# Reshaping a minibinder for a FIST domain, swap by swap

Target, a FIST domain-containing protein from Bdellovibrionales: MKLSERSYSTKSVRPRPTIYAEPDGSLLIITTSWGETDLAAKVNEDIAKYVQAAVADVEVTSPFEFMTCFSDEANYLRVALLISNESVYRAENRGEYVGGVETLILFQRNNKLAYAQVGSPNLLIQKRGMGLAPVSVSYEASHELSSTFEIYPPLPQDLLGVDPSLNIRCGDLRIDEKDRLLVYSGGFWPHSMWSATEDGDDLHKVTQKIVQTSPDAPFWLGLVSL

Starting binder, a helical design of 90 residues: GEKRFLKALLNYFIAYMKTEKRFVREAGAPEELKEIALELIDELLALMKEFLKEVDSLSEEEAEEMIEEAREAFEDVEEELEELKEEAES

Backbone model:
């Protein structure tokens, strides 16, 4: 996997994500930190260390069980997020609310992509000759308020590290080398635009389409080539 | 319900405003403008934290009113911060 990214700023500033990418392109972690202390790099490092150990079949201690409805790879990502949530909650938010992170993990093995998400970025796939289709899209509270908040960044529904419990979206899908992934945080992007985005559209053209729809909302956008 | 949404909204505003403090401290702006911006943010944070303490005791109608109060306070402070940002860039 290789990531190309764009950001669009308005008078409200959305924090930029911190990217971790394995040199072989197998693992990509996109984490945005909210709060006074930037936690994204530490969270990325802890996630990457767990996934690397789990893949290498190294014994790792975890209080979290694998769920039989998910693949081993998806469980690696899910458990990495649960461990990270507990660590951040205990270290940062026990006494006073400091903030948290939102994150997307992508893990490719052969023709399979495992993913796990807390908050944004959202994950879409584009098969050759098709529009964008949703893979993992989290609800943002700002969508119900978006007519009055189009000038401000979207409100994350969930932050990692804020609460002992955590809502994770995870799974996997089959991929082909001709497929591409689109990942985004913020902005207003209606479902009708997903089907209107062509497989030949580059990151600049996709950015322009979002800006035309929601010119006052900041966003971050990534294009992942497989 | 409205009370669950209000808790989520207040926690988001607190996280966003704490993020704004980080950016203000790191900015290349004059120190006087930074001090004014940080004081505005701290006043809003104090208000949002007080709102968060009250949520569990609210009726659903009272929670709806607090949602609107929180929005207005947030928007007012964001507008003032934008004015300070423009002044620092001139």
């Amino acid at each position: 996997m290789k990531l190309s990214e764009r950001s669009y700023s308005t008078k409200s500033v959305r924090p930029r994500p911190t990217i971790y990418a394995e040199p072989d392109g197998s693992l990509l972690i996109i984490t945005t930190s909210w709060g006074e202390t930037d936690l994204a790099a530490k969270v990325n490092e802890d996630i990457a260390k767990y996934v690397q150990a789990a893949v290498a079949d190294v014994e790792v201690t975890s209080p979290f069980e694998f769920m039989t409805c998910f693949s081993d790879e998806a469980n690696y990502l899910r458990v990495a997020l649960l461990i990270s949530n507990e660590s951040v909650y205990r270290a940062e938010n026990r006494g006073e609310y400091v903030g948290g992170v939102e994150t997307l993990i992508l893990f490719q093995r052969n023709n399979k992509l495992a993913y796990a998400q807390v908050g944004s970025p959202n994950l879409l796939i584009q098969k050759r000759g098709m529009g964008l289709a949703p893979v993992s899209v989290s609800y943002e509270a700002s969508h119900e308020l978006s007519s009055t908040f189009e000038i401000y960044p979207p409100l994350p529904q969930d932050l990692l590290g804020v609460d002992p419990s955590l809502n994770i979206r995870c799974g996997d899908l089959r991929i082909d080398e001709k497929d591409r992934l689109l990942v985004y945080s913020g902005g207003f992007w209606p479902h009708s635009m997903w089907s209107a985005t062509e497989d030949g559209d580059d990151l600049h053209k996709v950015t322009q389409k979002i800006v035309q729809t929601s010119p006052d909302a900041p966003f971050w956008l990534g294009l992942v080539s497989l | 319900g409205e009370k669950r949404f209000l808790k989520a909204l207040l926690n988001y505003f607190i996280a966003y405003m704490k993020t704004e403090k980080r950016f203000v401290r790191e900015a290349g702006a004059p120190e006087e403008l930074k001090e004014i911006a940080l004081e505005l943010i701290d006043e809003l944070l104090a208000l949002m934290k007080e709102f968060l303490k009250e949520v569990d005791s609210l009726s659903e109608e009272e929670a709806e009113e607090m949602i609107e109060e929180a929005r207005e306070a947030f928007e007012d402070v964001e507008e003032e911060l934008e004015e300070l940002k423009e002044e620092a860039e001139s």

The site is mostly loops. It includes the target's S12 to P15, its stretch from S33 to D38, its E96 and Y97, and a proline-rich run from F149 to L159, beside the helical L145 and T148.

All structures and binding changes here come from computation, not from the lab. Each variant makes one swap in the incumbent, the best design so far. Residues belong to the binder unless marked as the target's.

## 1. E60->D

Q: Does the E60->D variant hold onto the target as well as the starting design?

A: Yes, just as well, by prediction. Position 60, in helix 3, makes no lasting target contact with either acidic side chain, so shortening it probably matters little. The starting design stays.

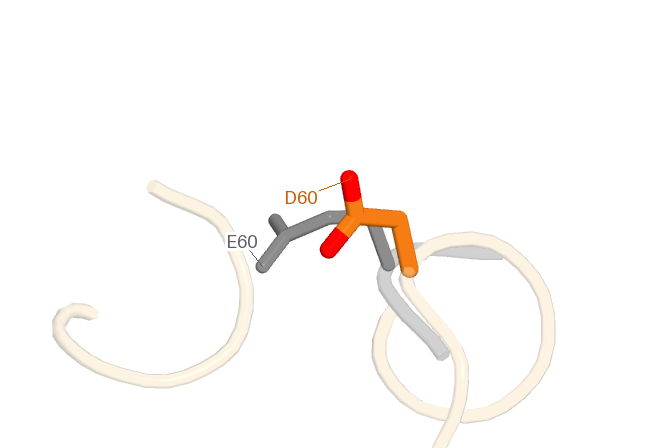
E60->D, with the old binder overlaid on the new pose, the old side chain gray and the new one orange; target residues would be blue, but none is near enough to draw. The close-ups each come from a single predicted structure, whose polar contacts are dashed; the text goes by what most predictions agree on, which may be fewer bonds.

## 2. R22->H

Q: Is R22->H a good idea or a bad idea for binding?

A: A bad one: predicted binding drops sharply. In helix 1, R22 hydrogen-bonds to the backbone of target S33 and G35 and rests against target E36 and D38. With histidine, no reliable bound arrangement emerges. The shorter, mostly neutral ring probably cannot replace arginine's reach and hydrogen-bond donors.

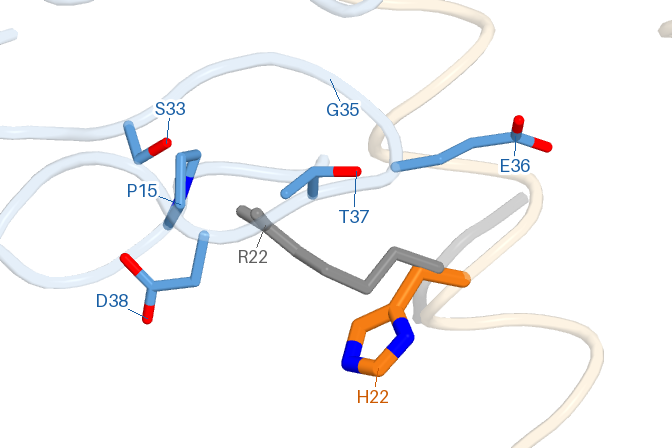
R22->H near target S33, G35, E36 and D38.

## 3. K18->R

Q: How does K18->R compare with the incumbent in affinity?

A: The predictions match closely. K18, in helix 1, lies against target G35, E36 and V98, forms a salt bridge with target E96 and hydrogen-bonds to the backbone of target Y97. Arginine keeps all this and adds a salt bridge to target E36, to no evident benefit. Lysine stays.

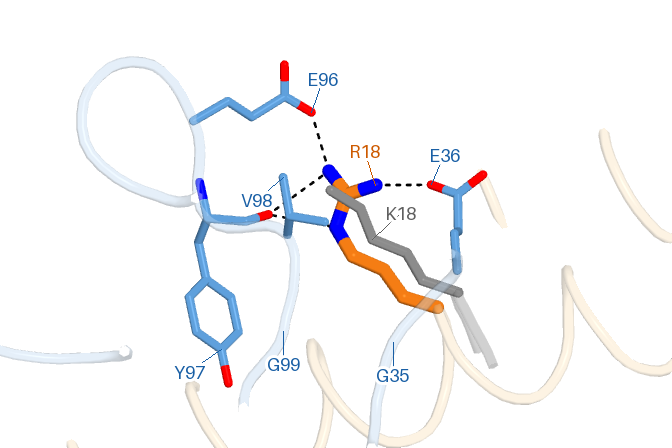
K18->R among target G35, E36, E96, Y97 and V98.

## 4. K18->A

Q: Does K18->A weaken or strengthen the binder's grip?

A: It strengthens the predicted grip. Alanine gives up lysine's polar bonds and touches only target G35. Meanwhile, Y12 gains a hydrogen bond to the backbone of target Q157, and Y16 meets target P154 and L155. Removing the long charged side chain may let helix 1 settle better. This variant becomes the incumbent.

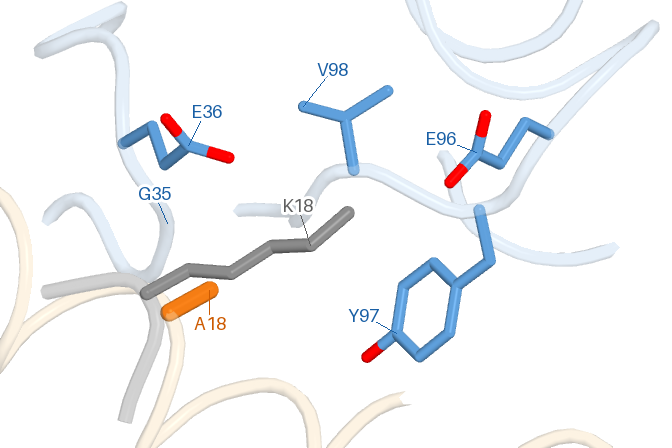
K18->A beside target G35, E36, E96 and Y97.

## 5. E78->K

Q: Can the E78->K variant out-bind the incumbent?

A: No, it is predicted to fall short. E78, in helix 3, leans on target I151, while lysine finds no stable partner. The binder shifts, and the contacts Y12 and Y16 have just gained disappear. Glutamate may help keep it seated.

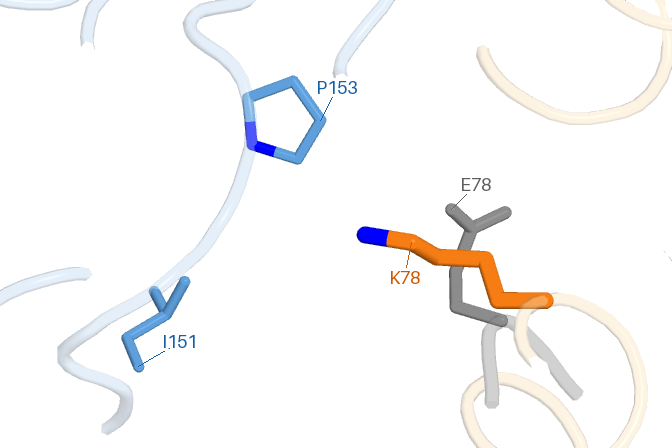
E78->K near target I151 and P153.

## 6. N11->Q

Q: Does the N11->Q variant hold on as well as before?

A: Yes, about as well in the model. N11, in helix 1, only grazes target Y97 and L159. The longer glutamine reaches that tyrosine properly, but Y12 trades its backbone hydrogen bond to target Q157 for contact with target P153 and P154. Gains and losses seem to cancel, and N11 stays.

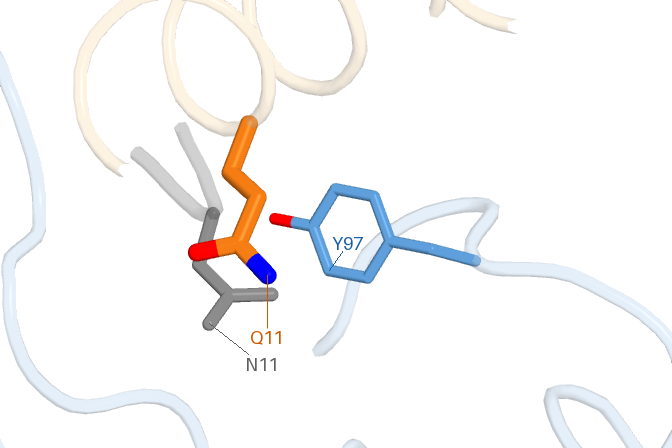
N11->Q next to target Y97.

## 7. A15->G

Q: A15->G: good or bad for binding?

A: Bad; expected affinity falls. A15, in helix 1, sits against target W34, which glycine scarcely brushes. Y12 and Y16 also lose their hold on target Q157, P154 and L155. The methyl group probably both fills a small space and steadies the helix.

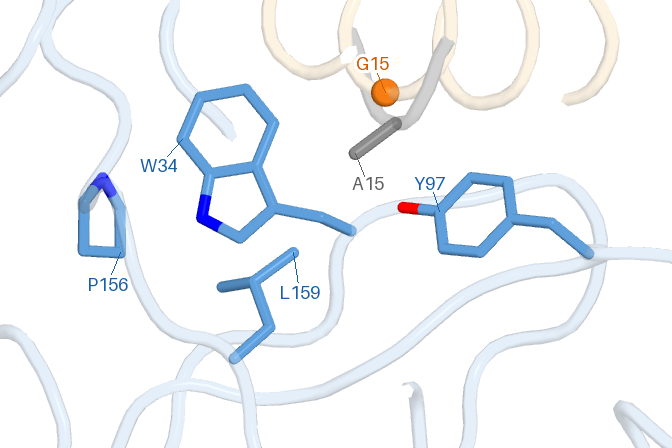
A15->G near target W34, Y97, P156 and L159.

## 8. T19->A

Q: Where does T19->A stand against the incumbent?

A: Far below it in predicted affinity. T19, in helix 1, touches target P15 and hydrogen-bonds to the backbone of target G35. Alanine yields no trustworthy docked structure. It lacks both the hydroxyl and the branching methyl, so either loss could be responsible.

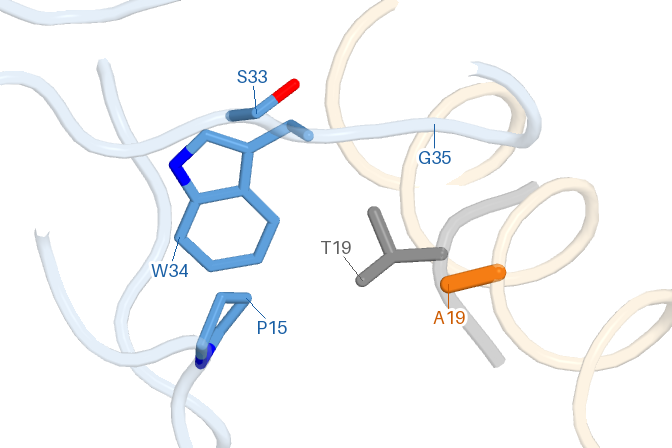
T19->A by target P15, S33, W34 and G35.

## 9. A18->Y

Q: Does A18->Y loosen or tighten the grip?

A: It loosens the modelled grip. Tyrosine extends this position's contact from target G35 to target E36, but Y16 leaves target P154 and L155 and engages target V13. The bulky ring may nudge helix 1 out of its preferred seat, so alanine stays.

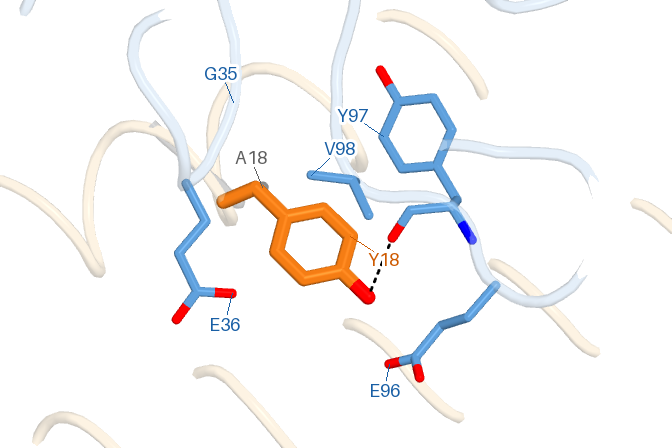
A18->Y beside target G35, E36 and Y97.

## 10. F13->L

Q: Can F13->L outdo the incumbent?

A: Yes, according to the prediction. F13, in helix 1, contacts target F149 and L155; leucine keeps only the former. In helix 3, however, F74 now meets target I151, and E75 hydrogen-bonds to the backbone of target E150. A smaller hydrophobic side chain may give that helix room to approach. L13 joins A18 in the incumbent.

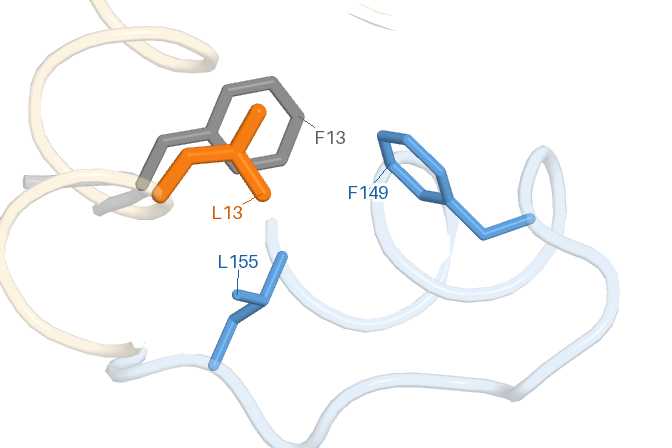
F13->L with target F149 and L155.

## 11. F74->Y

Q: Does the F74->Y variant keep its hold on the target?

A: Yes, and the computed hold improves. Either ring nestles against target F149, I151 and P153, but tyrosine adds a hydrogen bond to the backbone of target I151. Its hydroxyl plausibly anchors the loop while the ring preserves the packing. Nearby, R71 gains a hydrogen bond to target T148, and L13 moves from target F149 to target P153. Y74 is carried forward.

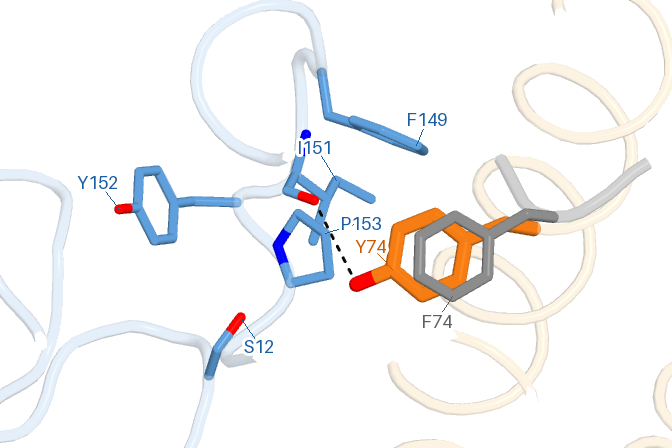
F74->Y against target F149, I151 and P153.

## 12. A18->Q

Q: Is A18->Q a good move or a bad one?

A: Neither, really: predicted binding holds steady. Glutamine keeps alanine's contact with target G35 and adds target E36 and Y97, while I14 loses touch with that tyrosine. A flexible, neutral side chain apparently fits here, so small size is not the whole story. A18 remains.

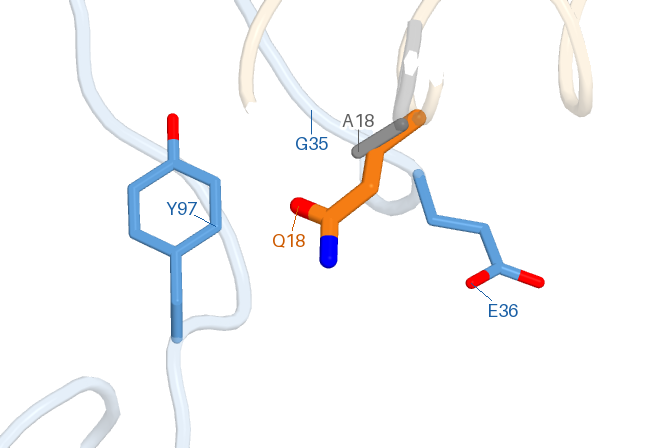
A18->Q near target G35, E36 and Y97.

## 13. Y12->I

Q: How does Y12->I measure up to the incumbent?

A: It falls short in the model. From helix 1, Y12 spreads across target L145, L155, P156, Q157 and L159. Isoleucine loses the last two, along with the hydrogen bond to the backbone of target Q157. This patch seems to reward length and a polar tip as well as hydrophobic bulk.

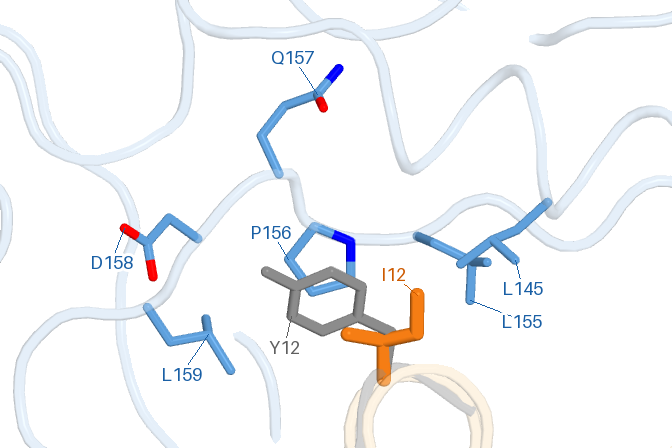
Y12->I among target L145, L155, P156, Q157 and L159.

## 14. E75->K

Q: Does E75->K weaken the grip or strengthen it?

A: It weakens the predicted grip. E75 sits near the like charge of target E150, and lysine turns that pairing into a salt bridge. But glutamate's hydrogen bond to that residue's backbone goes, as do its contact with target F149 and Y74's hydrogen bond to target I151. Those interactions appear to outweigh matching the charges.

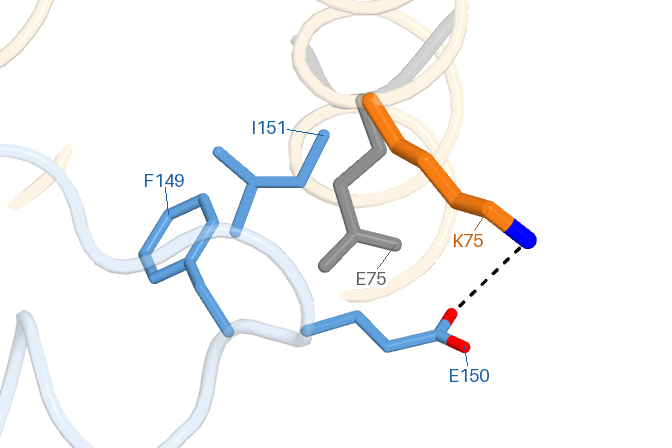
E75->K beside target F149, E150 and I151.

## 15. R22->V

Q: Can the R22->V variant beat the incumbent?

A: No, it is expected to bind less well. Valine still touches target E36 but loses the backbone hydrogen bonds to target S33 and G35, plus the salt bridge R22 now makes with target D38. Like histidine, it probably lacks the reach and charge for the job. The contacts don't explain why its penalty is milder.

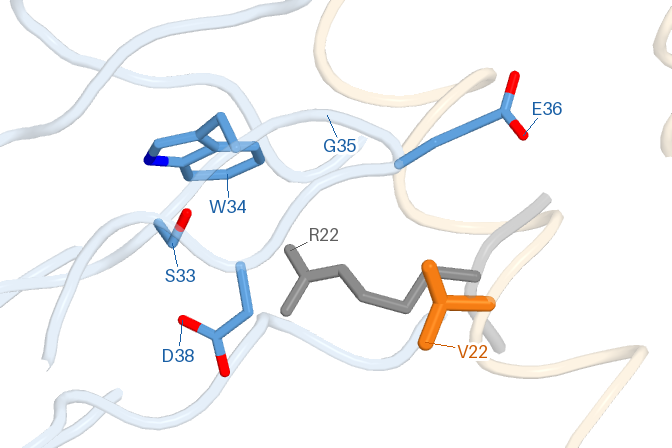
R22->V near target S33, G35, E36 and D38.

## 16. R71->K

Q: Does the R71->K variant hang on as well as before?

A: Yes, equally well by prediction. In helix 3, both residues touch target F149 and hydrogen-bond to the side chain and backbone of target T148. Either long, positive donor seems adequate, and R71 stays.

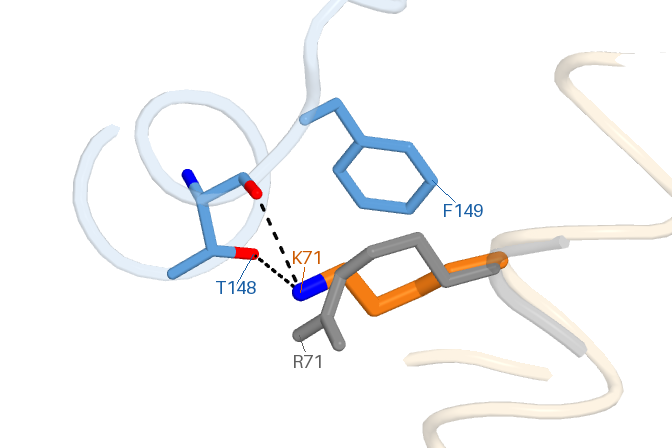
R71->K with target T148 and F149.

## 17. Y16->I

Q: Y16->I: good idea or bad idea?

A: Bad idea; predicted binding plunges. In helix 1, Y16 spans target W34, P153 and P154, whereas isoleucine reaches only the tryptophan. Y12 also slips from target Q157 and L159 toward target P153. Aromatic rings stack well against prolines, and this one likely ties the binder to separate parts of the site.

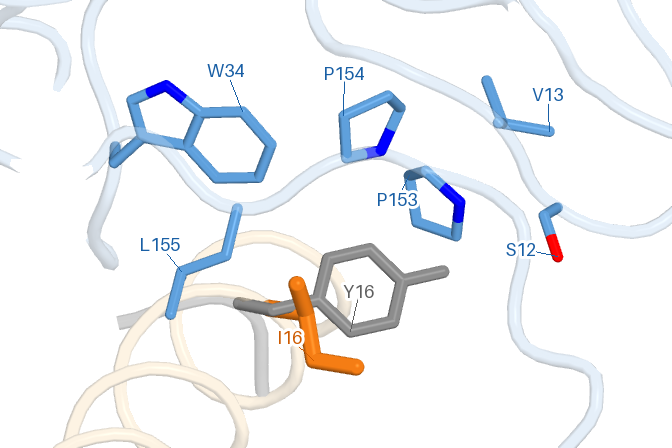
Y16->I near target W34, P153 and P154.

## What this target wants

The best design combines K18->A, F13->L and F74->Y. It is predicted to bind far better than the start, with a confidently modelled interface.

Final sequence: GEKRFLKALLNYLIAYMATEKRFVREAGAPEELKEIALELIDELLALMKEFLKEVDSLSEEEAEEMIEEAREAYEDVEEELEELKEEAES

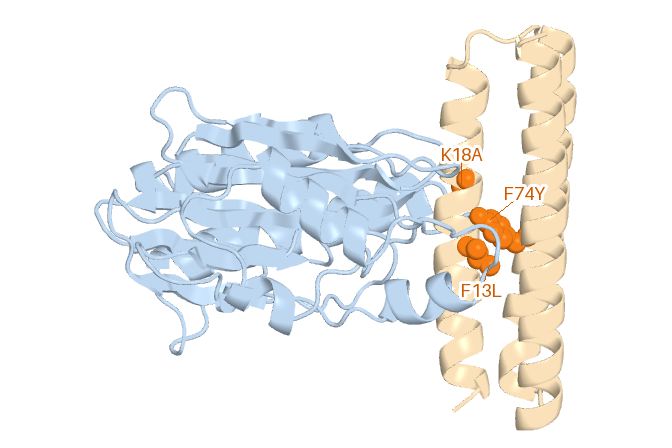
The final complex, with the target pale blue, the binder pale orange and the side chains changed from the start as orange spheres.

The predictions favor an interface carried by helix 1. They call for tyrosines at 12 and 16 along the target's proline-rich loop, alanine at 15 against target W34, and threonine at 19 and arginine at 22 bonding to the backbone around target G35. Leucine is preferred to phenylalanine at 13, and position 18 does best with alanine or glutamine.

On helix 3, they favor tyrosine at 74 for both packing and a backbone hydrogen bond, glutamates at 75 and 78, and arginine or lysine at 71.

The costliest predicted swaps are R22->H, T19->A and Y16->I. The models also advise against isoleucine at 12, glycine at 15, tyrosine or a positive charge at 18, valine at 22, and lysine at 75 or 78. Overall, they reward close packing and hydrogen bonds to the target's backbone more than extra salt bridges.